Scientist: What is the target, and where is its site?

Colleague: It is a globin domain-containing protein from Symmachiella, possibly just one domain. The site is a largely hydrophobic pocket between helices, bordered by loops. All structures and binding outcomes here are computed predictions, not assay measurements.

Scientist: The target sequence is MTNKDDITREDLEHVRLSFQRCKTHAEFSDIFYDHLAQQSSEIGPMFAATDMVKQNELLRVGIESLIDFSAGDADVEVEIRRLGVLHDRKHHAIQPALYPLWVNALVATIGETDSEVTPEITAAWQRVVAPGIALIGSYY

The starting nanobody is QVQLQESGGGLVQAGGSLRLSCAASGSEFGYDDMGWYRQAPGKQREFVAISTGDRTEYAGSVKGRFTISRDNAKNTVYLQMNSLEPEDTAVYYCNVADFFWSYWGQGTQVTVSA

Backbone model:
């Protein structure tokens, strides 16, 4: 079980540099949503359009927030907790089983868009995004 | 889970007005980003308007003609469409989104005749 106290500075550095490389890909978001839709037949309809300027911005901010949460940013922690409440059973009712599928899509996208990806970088991504996602899911 | 249902679409002559509604069930909107998108035949879905907390934003093609509003007590978001043009013809979709997930209604058809 990974919590943010277990995240090393090296993990954060690897992930931040990796994301900088990924963001140079104009197709990053398209690739991500294609992978996400492949994870489950329930997910595809959630993302019906491929040219969603606002949704792509939310994706980028969401990824950055998961990184910053693991870096200990207190303002980001408040936002992550708000998302936890929003996703709980009495609001959006996001089944916790969906978050691993979201992570699978992210990892697959990193593998396609990071020209310097390695198994070490992939593992760092999985460790870095896990604490925020676990906090969100804990509200369910 | 959130389920969104649009209504208020229809056929209208150019220069006319329509008011679209999008009601949520099974959840409260709270301060979610709520918005309207549209998709014309053969085109990708495009942004129309969004309400984020106490801010609103509009696509340039509809600014000044369309107004988004929300009634949190009724879990409903509205799109008032004035001075409609044939180019506004599309299926209009309600959307609620956050960093991870996006929720869409089934859409309501708006047809603007010349």
């Amino acid at each position: 079980m990974t919590n943010k106290d277990d995240i090393t500075r090296e993990d954060l550095e690897h992930v931040r540099l990796s994301f900088q490389r990924c963001k140079t890909h104009a197709e990053f978001s398209d690739i991500f949503y294609d992978h996400l839709a492949q994870q489950s037949s329930e997910i595809g309809p959630m993302f019906a359009a491929t040219d969603m300027v606002k949704q792509n911005e939310l994706l980028r901010v969401g990824i950055e927030s998961l990184i910053d949460f693991s870096a200990g940013d207190a303002d980001v922690e408040v936002e992550i907790r708000r998302l936890g409440v929003l996703h709980d059973r009495k609001h959006h009712a996001i089944q916790p089983a969906l978050y691993p599928l979201w992570v699978n899509a992210l990892v697959a996208t990193i593998g396609e868009t990071d020209s310097e990806v390695t198994p070490e970088i992939t593992a760092a991504w999985q460790r870095v995004v896990a604490p925020g996602i676990a906090l969100i899911g804990s509200y369910y | 889970q959130v389920q969104l249902q649009e209504s208020g679409g229809g056929l209208v002559q150019a220069g006319g007005s329509l008011r679209l509604s999008c009601a949520a069930s099974g959840s409260e909107f709270g301060y979610d980003d709520m918005g309207w998108y549209r998709q014309a035949p053969g085109k990708q879905r495009e942004f129309v308007a969004i309400s984020t907390g106490d801010r609103t934003e509009y696509a340039g093609s509809v600014k000044g003609r369309f107004t988004i509003s929300r009634d949190n007590a009724k879990n409903t978001v509205y799109l008032q469409m004035n001075s409609l043009e044939p180019e506004d013809t599309a299926v209009y979709y309600c959307n609620v989104a956050d960093f991870f997930w996006s929720y869409w209604g089934q859409g309501t058809q708006v047809t603007v005749s010349a």

Numbering is sequential along each chain, with no antibody scheme. Changed residues are always the binder's, and the partners they touch are the target's.

Take aspartate 32 to leucine, aspartate 98 to histidine, phenylalanine 100 to isoleucine and tyrosine 103 to arginine. Asp32 and Tyr103 hydrogen-bond to His92, Asp98 to His87, and Phe100 reaches Leu66 and Trp102. How would you describe the impact on binding?

Colleague: Negative, the predictions suggest. No reliable pose emerges, so any loss of histidine bonds is conjecture. The starting design remains the parent until something beats it.

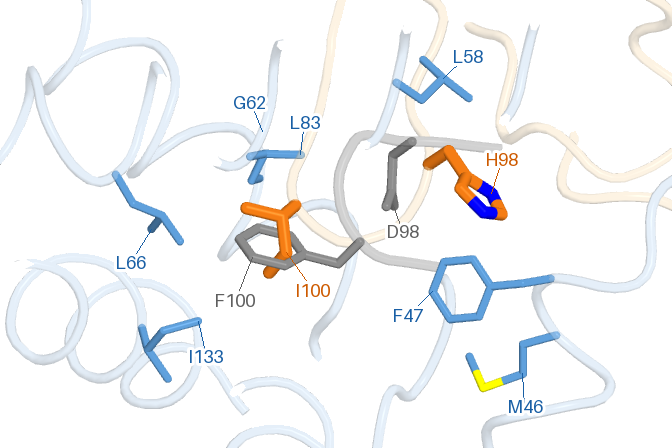
Phenylalanine 100 to isoleucine and aspartate 98 to histidine, with old side chains gray, new ones orange and target residues, including Leu66 and Leu83, blue. Each close-up shows one of several predicted models, with close polar atoms joined by dashes; the text counts only contacts that most of the models share.

Scientist: Consider phenylalanine 29 to tyrosine, aspartate 98 to alanine, and phenylalanines 99 and 100 to leucine. Phe29 has no steady partner, while the others, in CDR3, surround Leu83. Does this favour binding?

Colleague: It disfavours predicted binding, with placement uncertain. Leucines may fill the pocket less fully than rings.

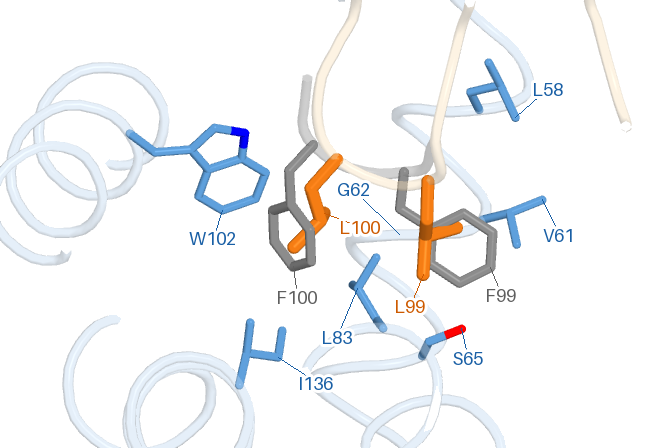
Phenylalanines 99 and 100 to leucine, with target Leu58, Leu83 and Trp102.

Scientist: How does phenylalanine 29 to serine, with aspartate 33 to threonine and aspartate 98 to proline, fare? Asp33 grazes Leu58, and Asp98 bonds to His87.

Colleague: It is predicted to fare worse. The pose is unresolved, but proline cannot make that side-chain bond and may distort CDR3.

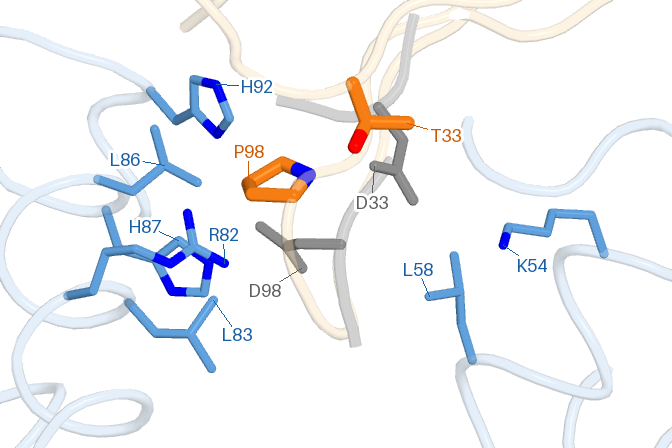
Aspartate 98 to proline and aspartate 33 to threonine, overlaid on the parent's pose near target Leu58 and His87.

Scientist: What's the outcome of alanine 97 to glutamate, phenylalanine 99 to serine, phenylalanine 100 to leucine and tyrosine 103 to threonine? Ala97 brushes Gln55, and the rings meet Val61, Leu66 and Ile94, respectively.

Colleague: A predicted reduction, without a dependable pose. Removing three rings plausibly costs hydrophobic packing.

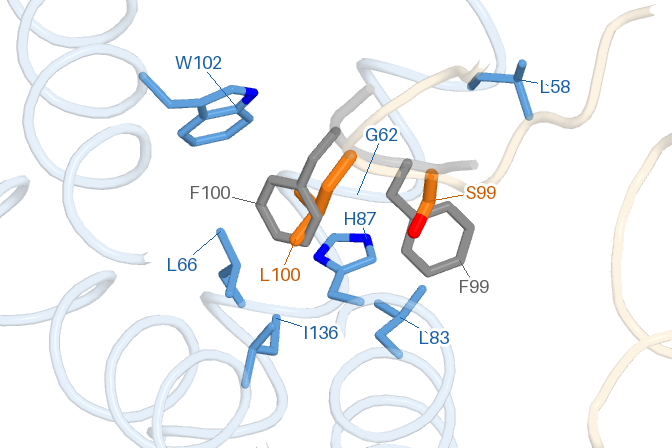
Phenylalanine 100 to leucine and phenylalanine 99 to serine, with target Leu58, Leu66 and Leu83.

Scientist: Asp32 bonds to His92, Asp33 skims Leu58, and Phe100 occupies the pocket. True or false: aspartate 32 to asparagine, aspartate 33 to methionine and phenylalanine 100 to methionine would favour binding.

Colleague: True, by a large predicted margin, making this the parent. Asn32 and Met33 rest against Leu58, and Met33 also meets Lys54. Met100 touches His87, Tyr99, Trp102 and Ile133, its backbone bonding to Trp102. Shedding charge beside a leucine may help, though no change is isolated.

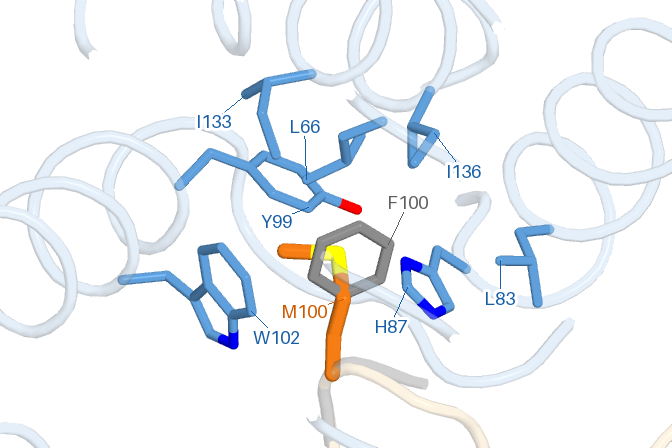
Phenylalanine 100 to methionine, with target His87, Tyr99, Trp102 and Ile133.

Scientist: What impact do glycine 30 to asparagine, glutamate 57 to aspartate and tryptophan 101 to serine have? Gly30 grazes Arg82, Glu57 salt-bridges Lys54, and Trp101 nestles among Met46, Phe47 and Ile94.

Colleague: Strongly negative, by prediction. The geometry is uncertain, but serine would probably leave that hydrophobic space empty.

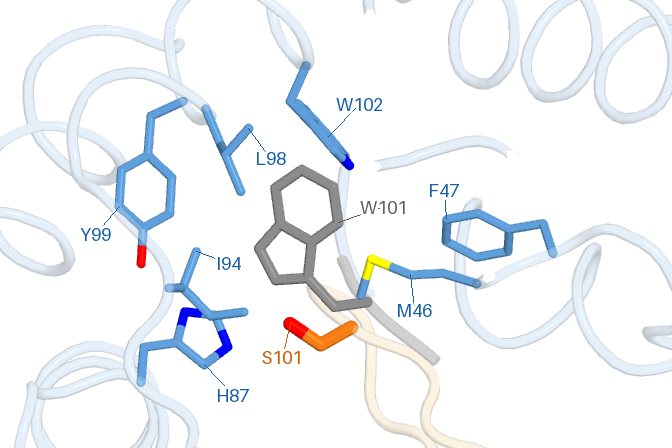
Tryptophan 101 to serine, overlaid on the parent's pose near target Met46, Phe47 and Ile94.

Scientist: Do tyrosine 31 to alanine, aspartate 98 to glutamate, tryptophan 101 to tyrosine and tyrosine 103 to serine favour binding? Both tyrosines touch His92, while Asp98 and Trp101 touch His87.

Colleague: They greatly disfavour modelled binding, and no pose is trustworthy. Less aromatic surface around those histidines could be responsible.

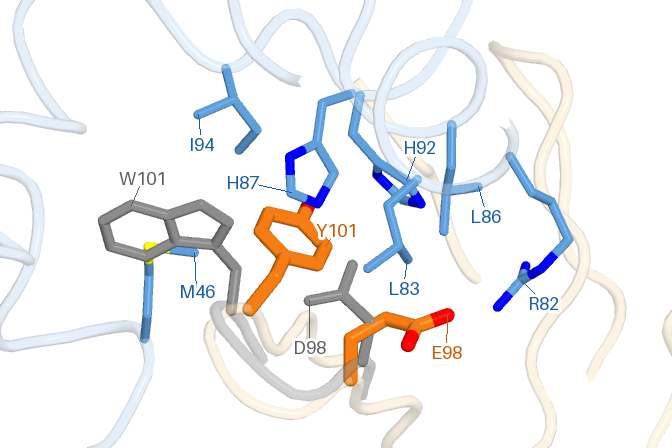
Tryptophan 101 to tyrosine and aspartate 98 to glutamate, overlaid on the parent's pose near target Met46 and His87.

Scientist: How do asparagine 32 to aspartate, aspartate 98 to asparagine and tyrosine 103 to lysine fare? The originals contact Leu58, His87 and His92, respectively.

Colleague: Far worse, as computed. Asn98 keeps the His87 bond, but Asp32 and Lys103 find no steady partners. Charges may suit those packing positions poorly.

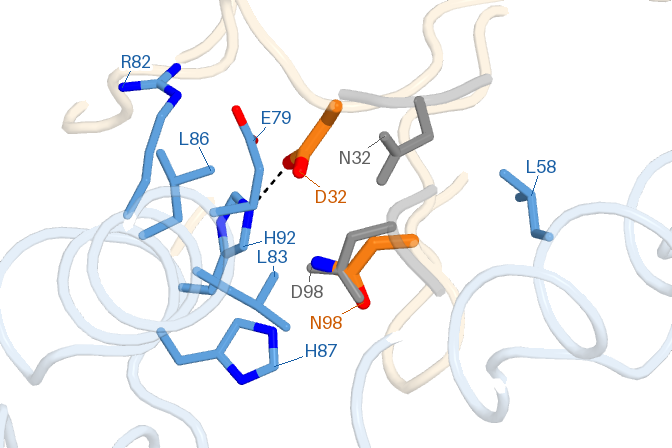
Aspartate 98 to asparagine and asparagine 32 to aspartate, with target Leu58 and His87.

Scientist: What comes of phenylalanine 29 to leucine, arginine 55 to serine, alanine 97 to lysine and methionine 100 to phenylalanine? The first three hardly engage the target, whereas Met100 lies against Trp102.

Colleague: A predicted improvement, and the new parent. Leu29 covers Val85 and Leu86, Ser55 hydrogen-bonds to Lys54, and Lys97 lies along Thr50, Gln55 and Leu58. Phe100 regains Leu66, Leu83 and Ile136. The gain may come from the rim, since position 100 has now changed both ways in improved variants.

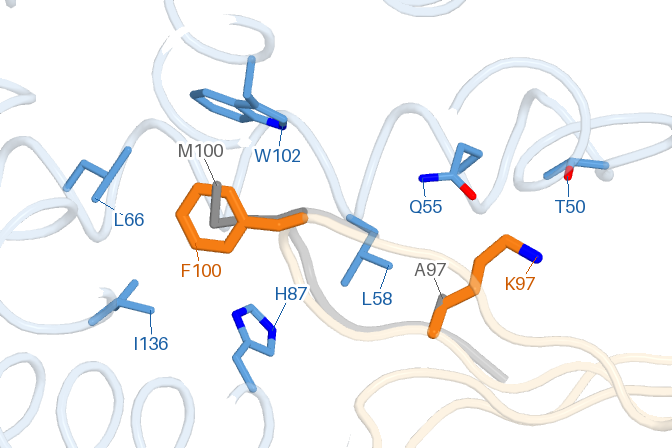
Methionine 100 to phenylalanine and alanine 97 to lysine, with target Gln55, Leu66 and Trp102.

Scientist: Leu29 and Tyr31 touch Leu86, Glu57 sits near Asp51, and Phe99 spans Leu58 to Glu79. True or false: leucine 29 to phenylalanine, tyrosine 31 to tryptophan, glutamate 57 to aspartate and phenylalanine 99 to valine would favour binding.

Colleague: False; predicted binding weakens. Val99 keeps most partners, but Phe29 disengages and Trp31 moves to Val61, suggesting a poorer CDR1 fit.

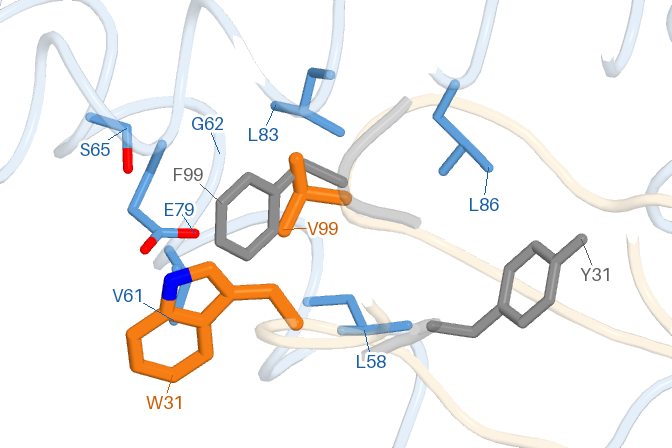
Phenylalanine 99 to valine and tyrosine 31 to tryptophan, with target Val61, Glu79 and Leu86.

Scientist: Describe the impact of serine 27 to glycine, aspartate 98 to glycine, phenylalanine 99 to threonine and tryptophan 101 to phenylalanine. Ser27 brushes His91, and the rest line the pocket.

Colleague: Very negative, in the prediction, with no settled pose. A smaller, floppier CDR3 may fill the pocket badly.

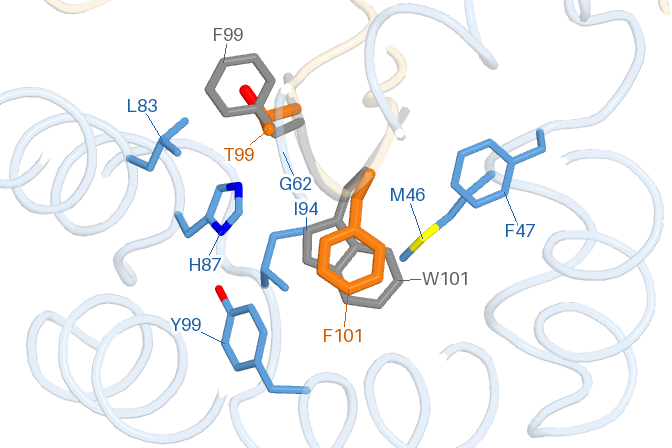
Tryptophan 101 to phenylalanine and phenylalanine 99 to threonine, with target Phe47, Leu83 and Ile94.

Scientist: Comment on glycine 30 to tyrosine, tyrosine 31 to aspartate, phenylalanine 100 to leucine and serine 102 to proline. Gly30, Tyr31 and Ser102 hydrogen-bond to Arg82, His92 and Met46, respectively, and Phe100 reaches Leu66.

Colleague: They strongly disfavour computed binding. The pose shifts, Tyr30 and Asp31 scarcely engage, and Leu100 misses Leu66. Pro102 still touches Met46, but those hydrogen bonds vanish, which probably contributes.

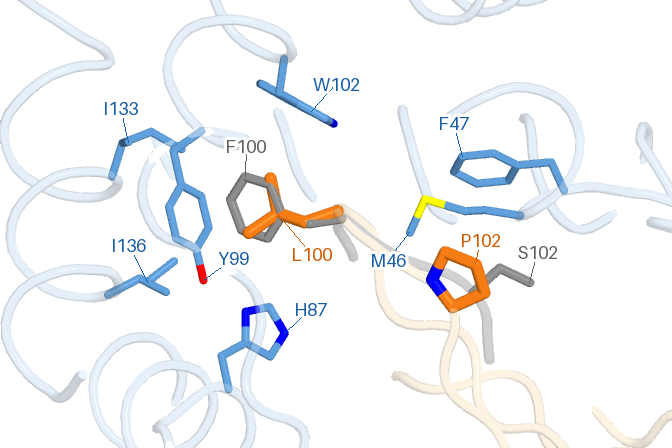
Phenylalanine 100 to leucine and serine 102 to proline, with target Met46, Phe47 and Trp102.

Scientist: How do methionine 33 to aspartate, phenylalanine 99 to serine and tryptophan 101 to serine fare? Met33 and Phe99 share Leu58, and Trp101 meets Phe47.

Colleague: They are expected to fare much worse. Placement is unreliable, but small polar groups presumably suit these greasy surfaces poorly.

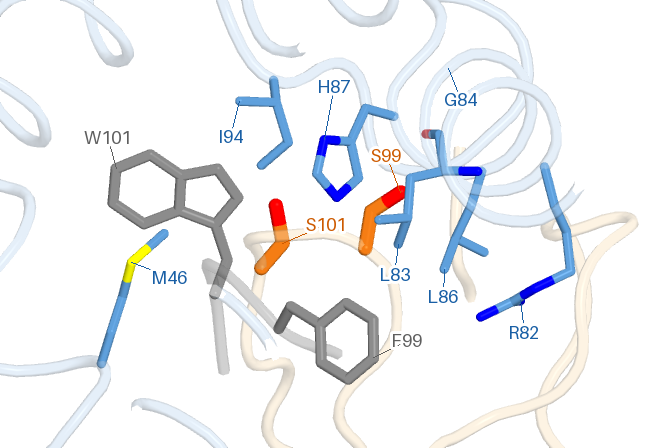
Tryptophan 101 and phenylalanine 99 to serine, overlaid on the parent's pose near target Met46 and Leu83.

Scientist: What's the outcome of tyrosine 31 to glutamine, asparagine 32 to glutamine and tyrosine 103 to phenylalanine? Tyr31 bonds to His92, Asn32 touches Leu58, and Tyr103 bonds to His87.

Colleague: A large predicted reduction. Gln31 disengages, Gln32 moves to Leu86, and Phe103 keeps its packing without the bond. Both tyrosines may help position their loops.

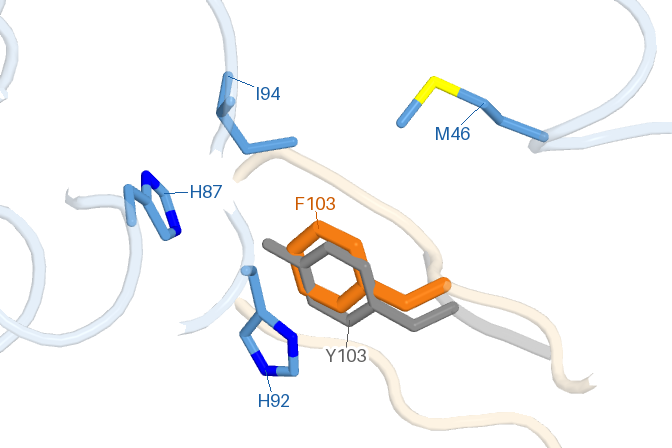
Tyrosine 103 to phenylalanine, with target His87, His92 and Ile94.

Scientist: Leu29 covers Val85, Glu57 neighbours Asp51, Phe100 meets Leu66, and Ser102 bonds to Met46. True or false: leucine 29 to glycine, glutamate 57 to leucine, phenylalanine 100 to leucine and serine 102 to alanine would favour binding.

Colleague: False; modelled binding falls sharply. The binder shifts, and none of the new residues holds a contact. Lost packing apparently outweighs any relief of charge repulsion.

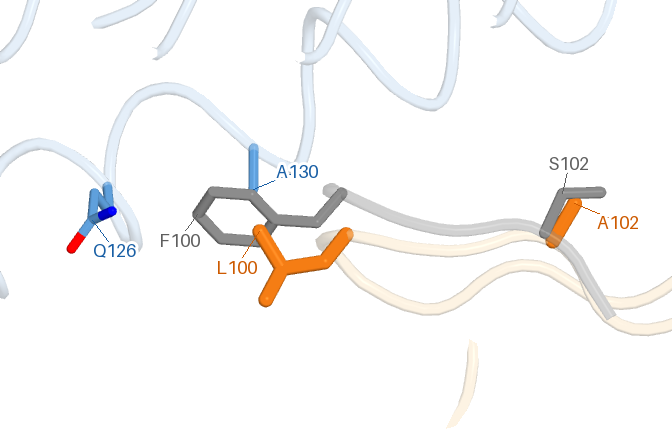
Phenylalanine 100 to leucine and serine 102 to alanine, with the parent overlaid on the new pose near target Gln126 and Ala130.

Scientist: What impact do tyrosine 31 to phenylalanine, phenylalanine 99 to glutamine and tryptophan 101 to tyrosine have? The originals touch His92, Val61 and Ile43, respectively.

Colleague: Heavily negative, the predictions say. Without a credible pose, extra polarity in the pocket is only a possible cause.

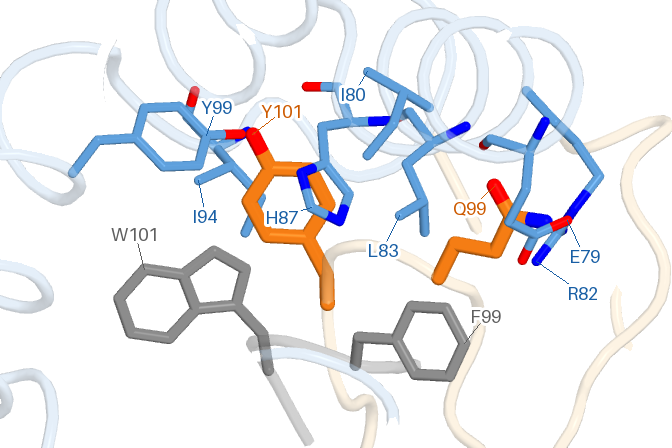
Tryptophan 101 to tyrosine and phenylalanine 99 to glutamine, overlaid on the parent's pose near target Leu83 and Ile94.

Scientist: Do phenylalanine 99 to tyrosine, phenylalanine 100 to alanine, serine 102 to threonine and tyrosine 103 to phenylalanine favour binding? Their present partners include Gly62, Leu66, Met46 and His87, respectively.

Colleague: They greatly disfavour predicted binding. The arrangement is unclear, though Ala100 would probably leave a cavity.

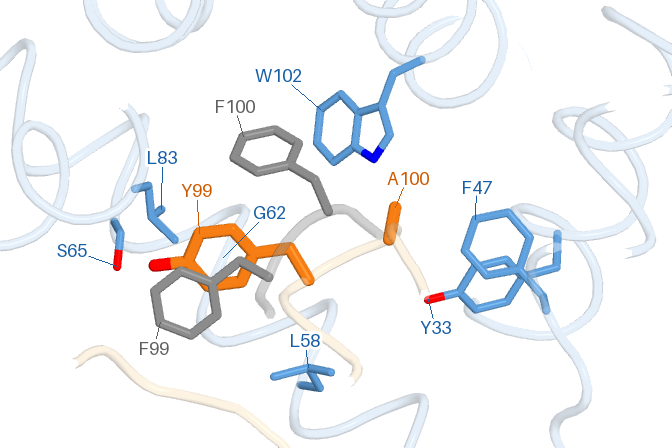
Phenylalanine 99 to tyrosine and phenylalanine 100 to alanine, with target Gly62, Leu83 and Trp102.

Scientist: How do glycine 26 to phenylalanine, glutamate 57 to lysine and aspartate 98 to glutamine fare? Gly26 skims His91, Glu57 faces the like-charged Asp51, and Asp98 bonds to His87.

Colleague: Far worse, by prediction, despite the charge reversal. No firm pose emerges, so contacts cannot explain it.

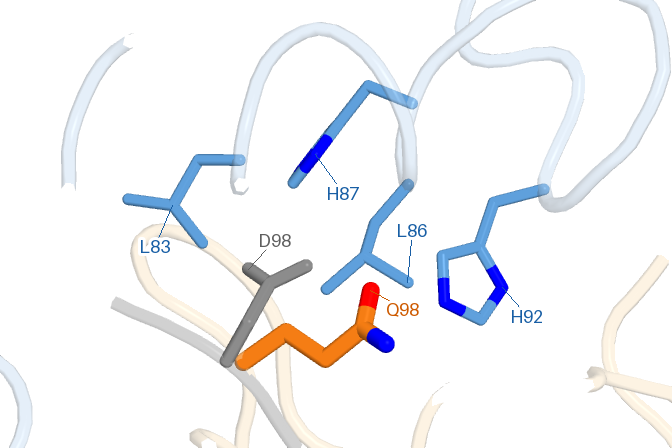
Aspartate 98 to glutamine, with target Leu83, Leu86 and His87.

Scientist: Which design is best overall?

Colleague: The one carrying Leu29, Asn32, Met33, Ser55 and Lys97, with Phe100 restored. It has a confidently modelled interface and is predicted to bind far better than the start.

Its sequence is QVQLQESGGGLVQAGGSLRLSCAASGSELGYNMMGWYRQAPGKQREFVAISTGDSTEYAGSVKGRFTISRDNAKNTVYLQMNSLEPEDTAVYYCNVKDFFWSYWGQGTQVTVSA

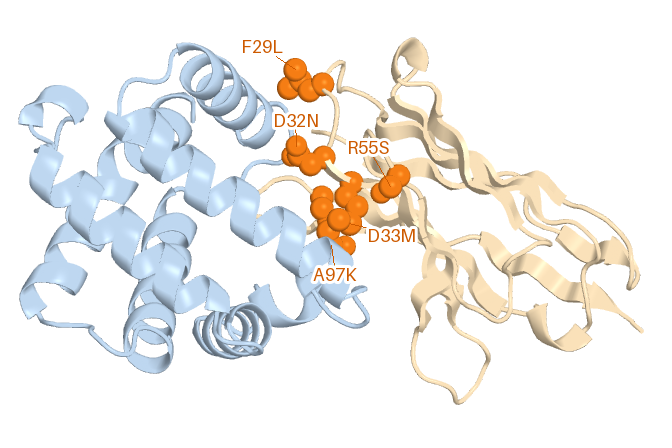
The final complex, with the target pale blue, the binder pale orange and side chains differing from the start as orange spheres.

Scientist: So what does this target want from a binder?

Colleague: The predictions favour a bulky, hydrophobic CDR3 tip in the pocket: Phe99, phenylalanine or methionine at 100, and Trp101. Around it, they favour hydrogen bonds from binder Asp98 and Tyr103 to target His87, from Tyr31 to target His92, and from Ser102 to the target's Met46 backbone. At the rim, they favour binder Leu29 against target Val85 and Leu86, neutral Asn32 and Met33 and the long Lys97 against target Leu58, and Ser55 bonding to target Lys54.

They disfavour variants that shrink the tip or make it polar, replace binder Asp98, or give up Tyr31 or Tyr103. Because the changes always come in groups, each single-position preference remains an inference.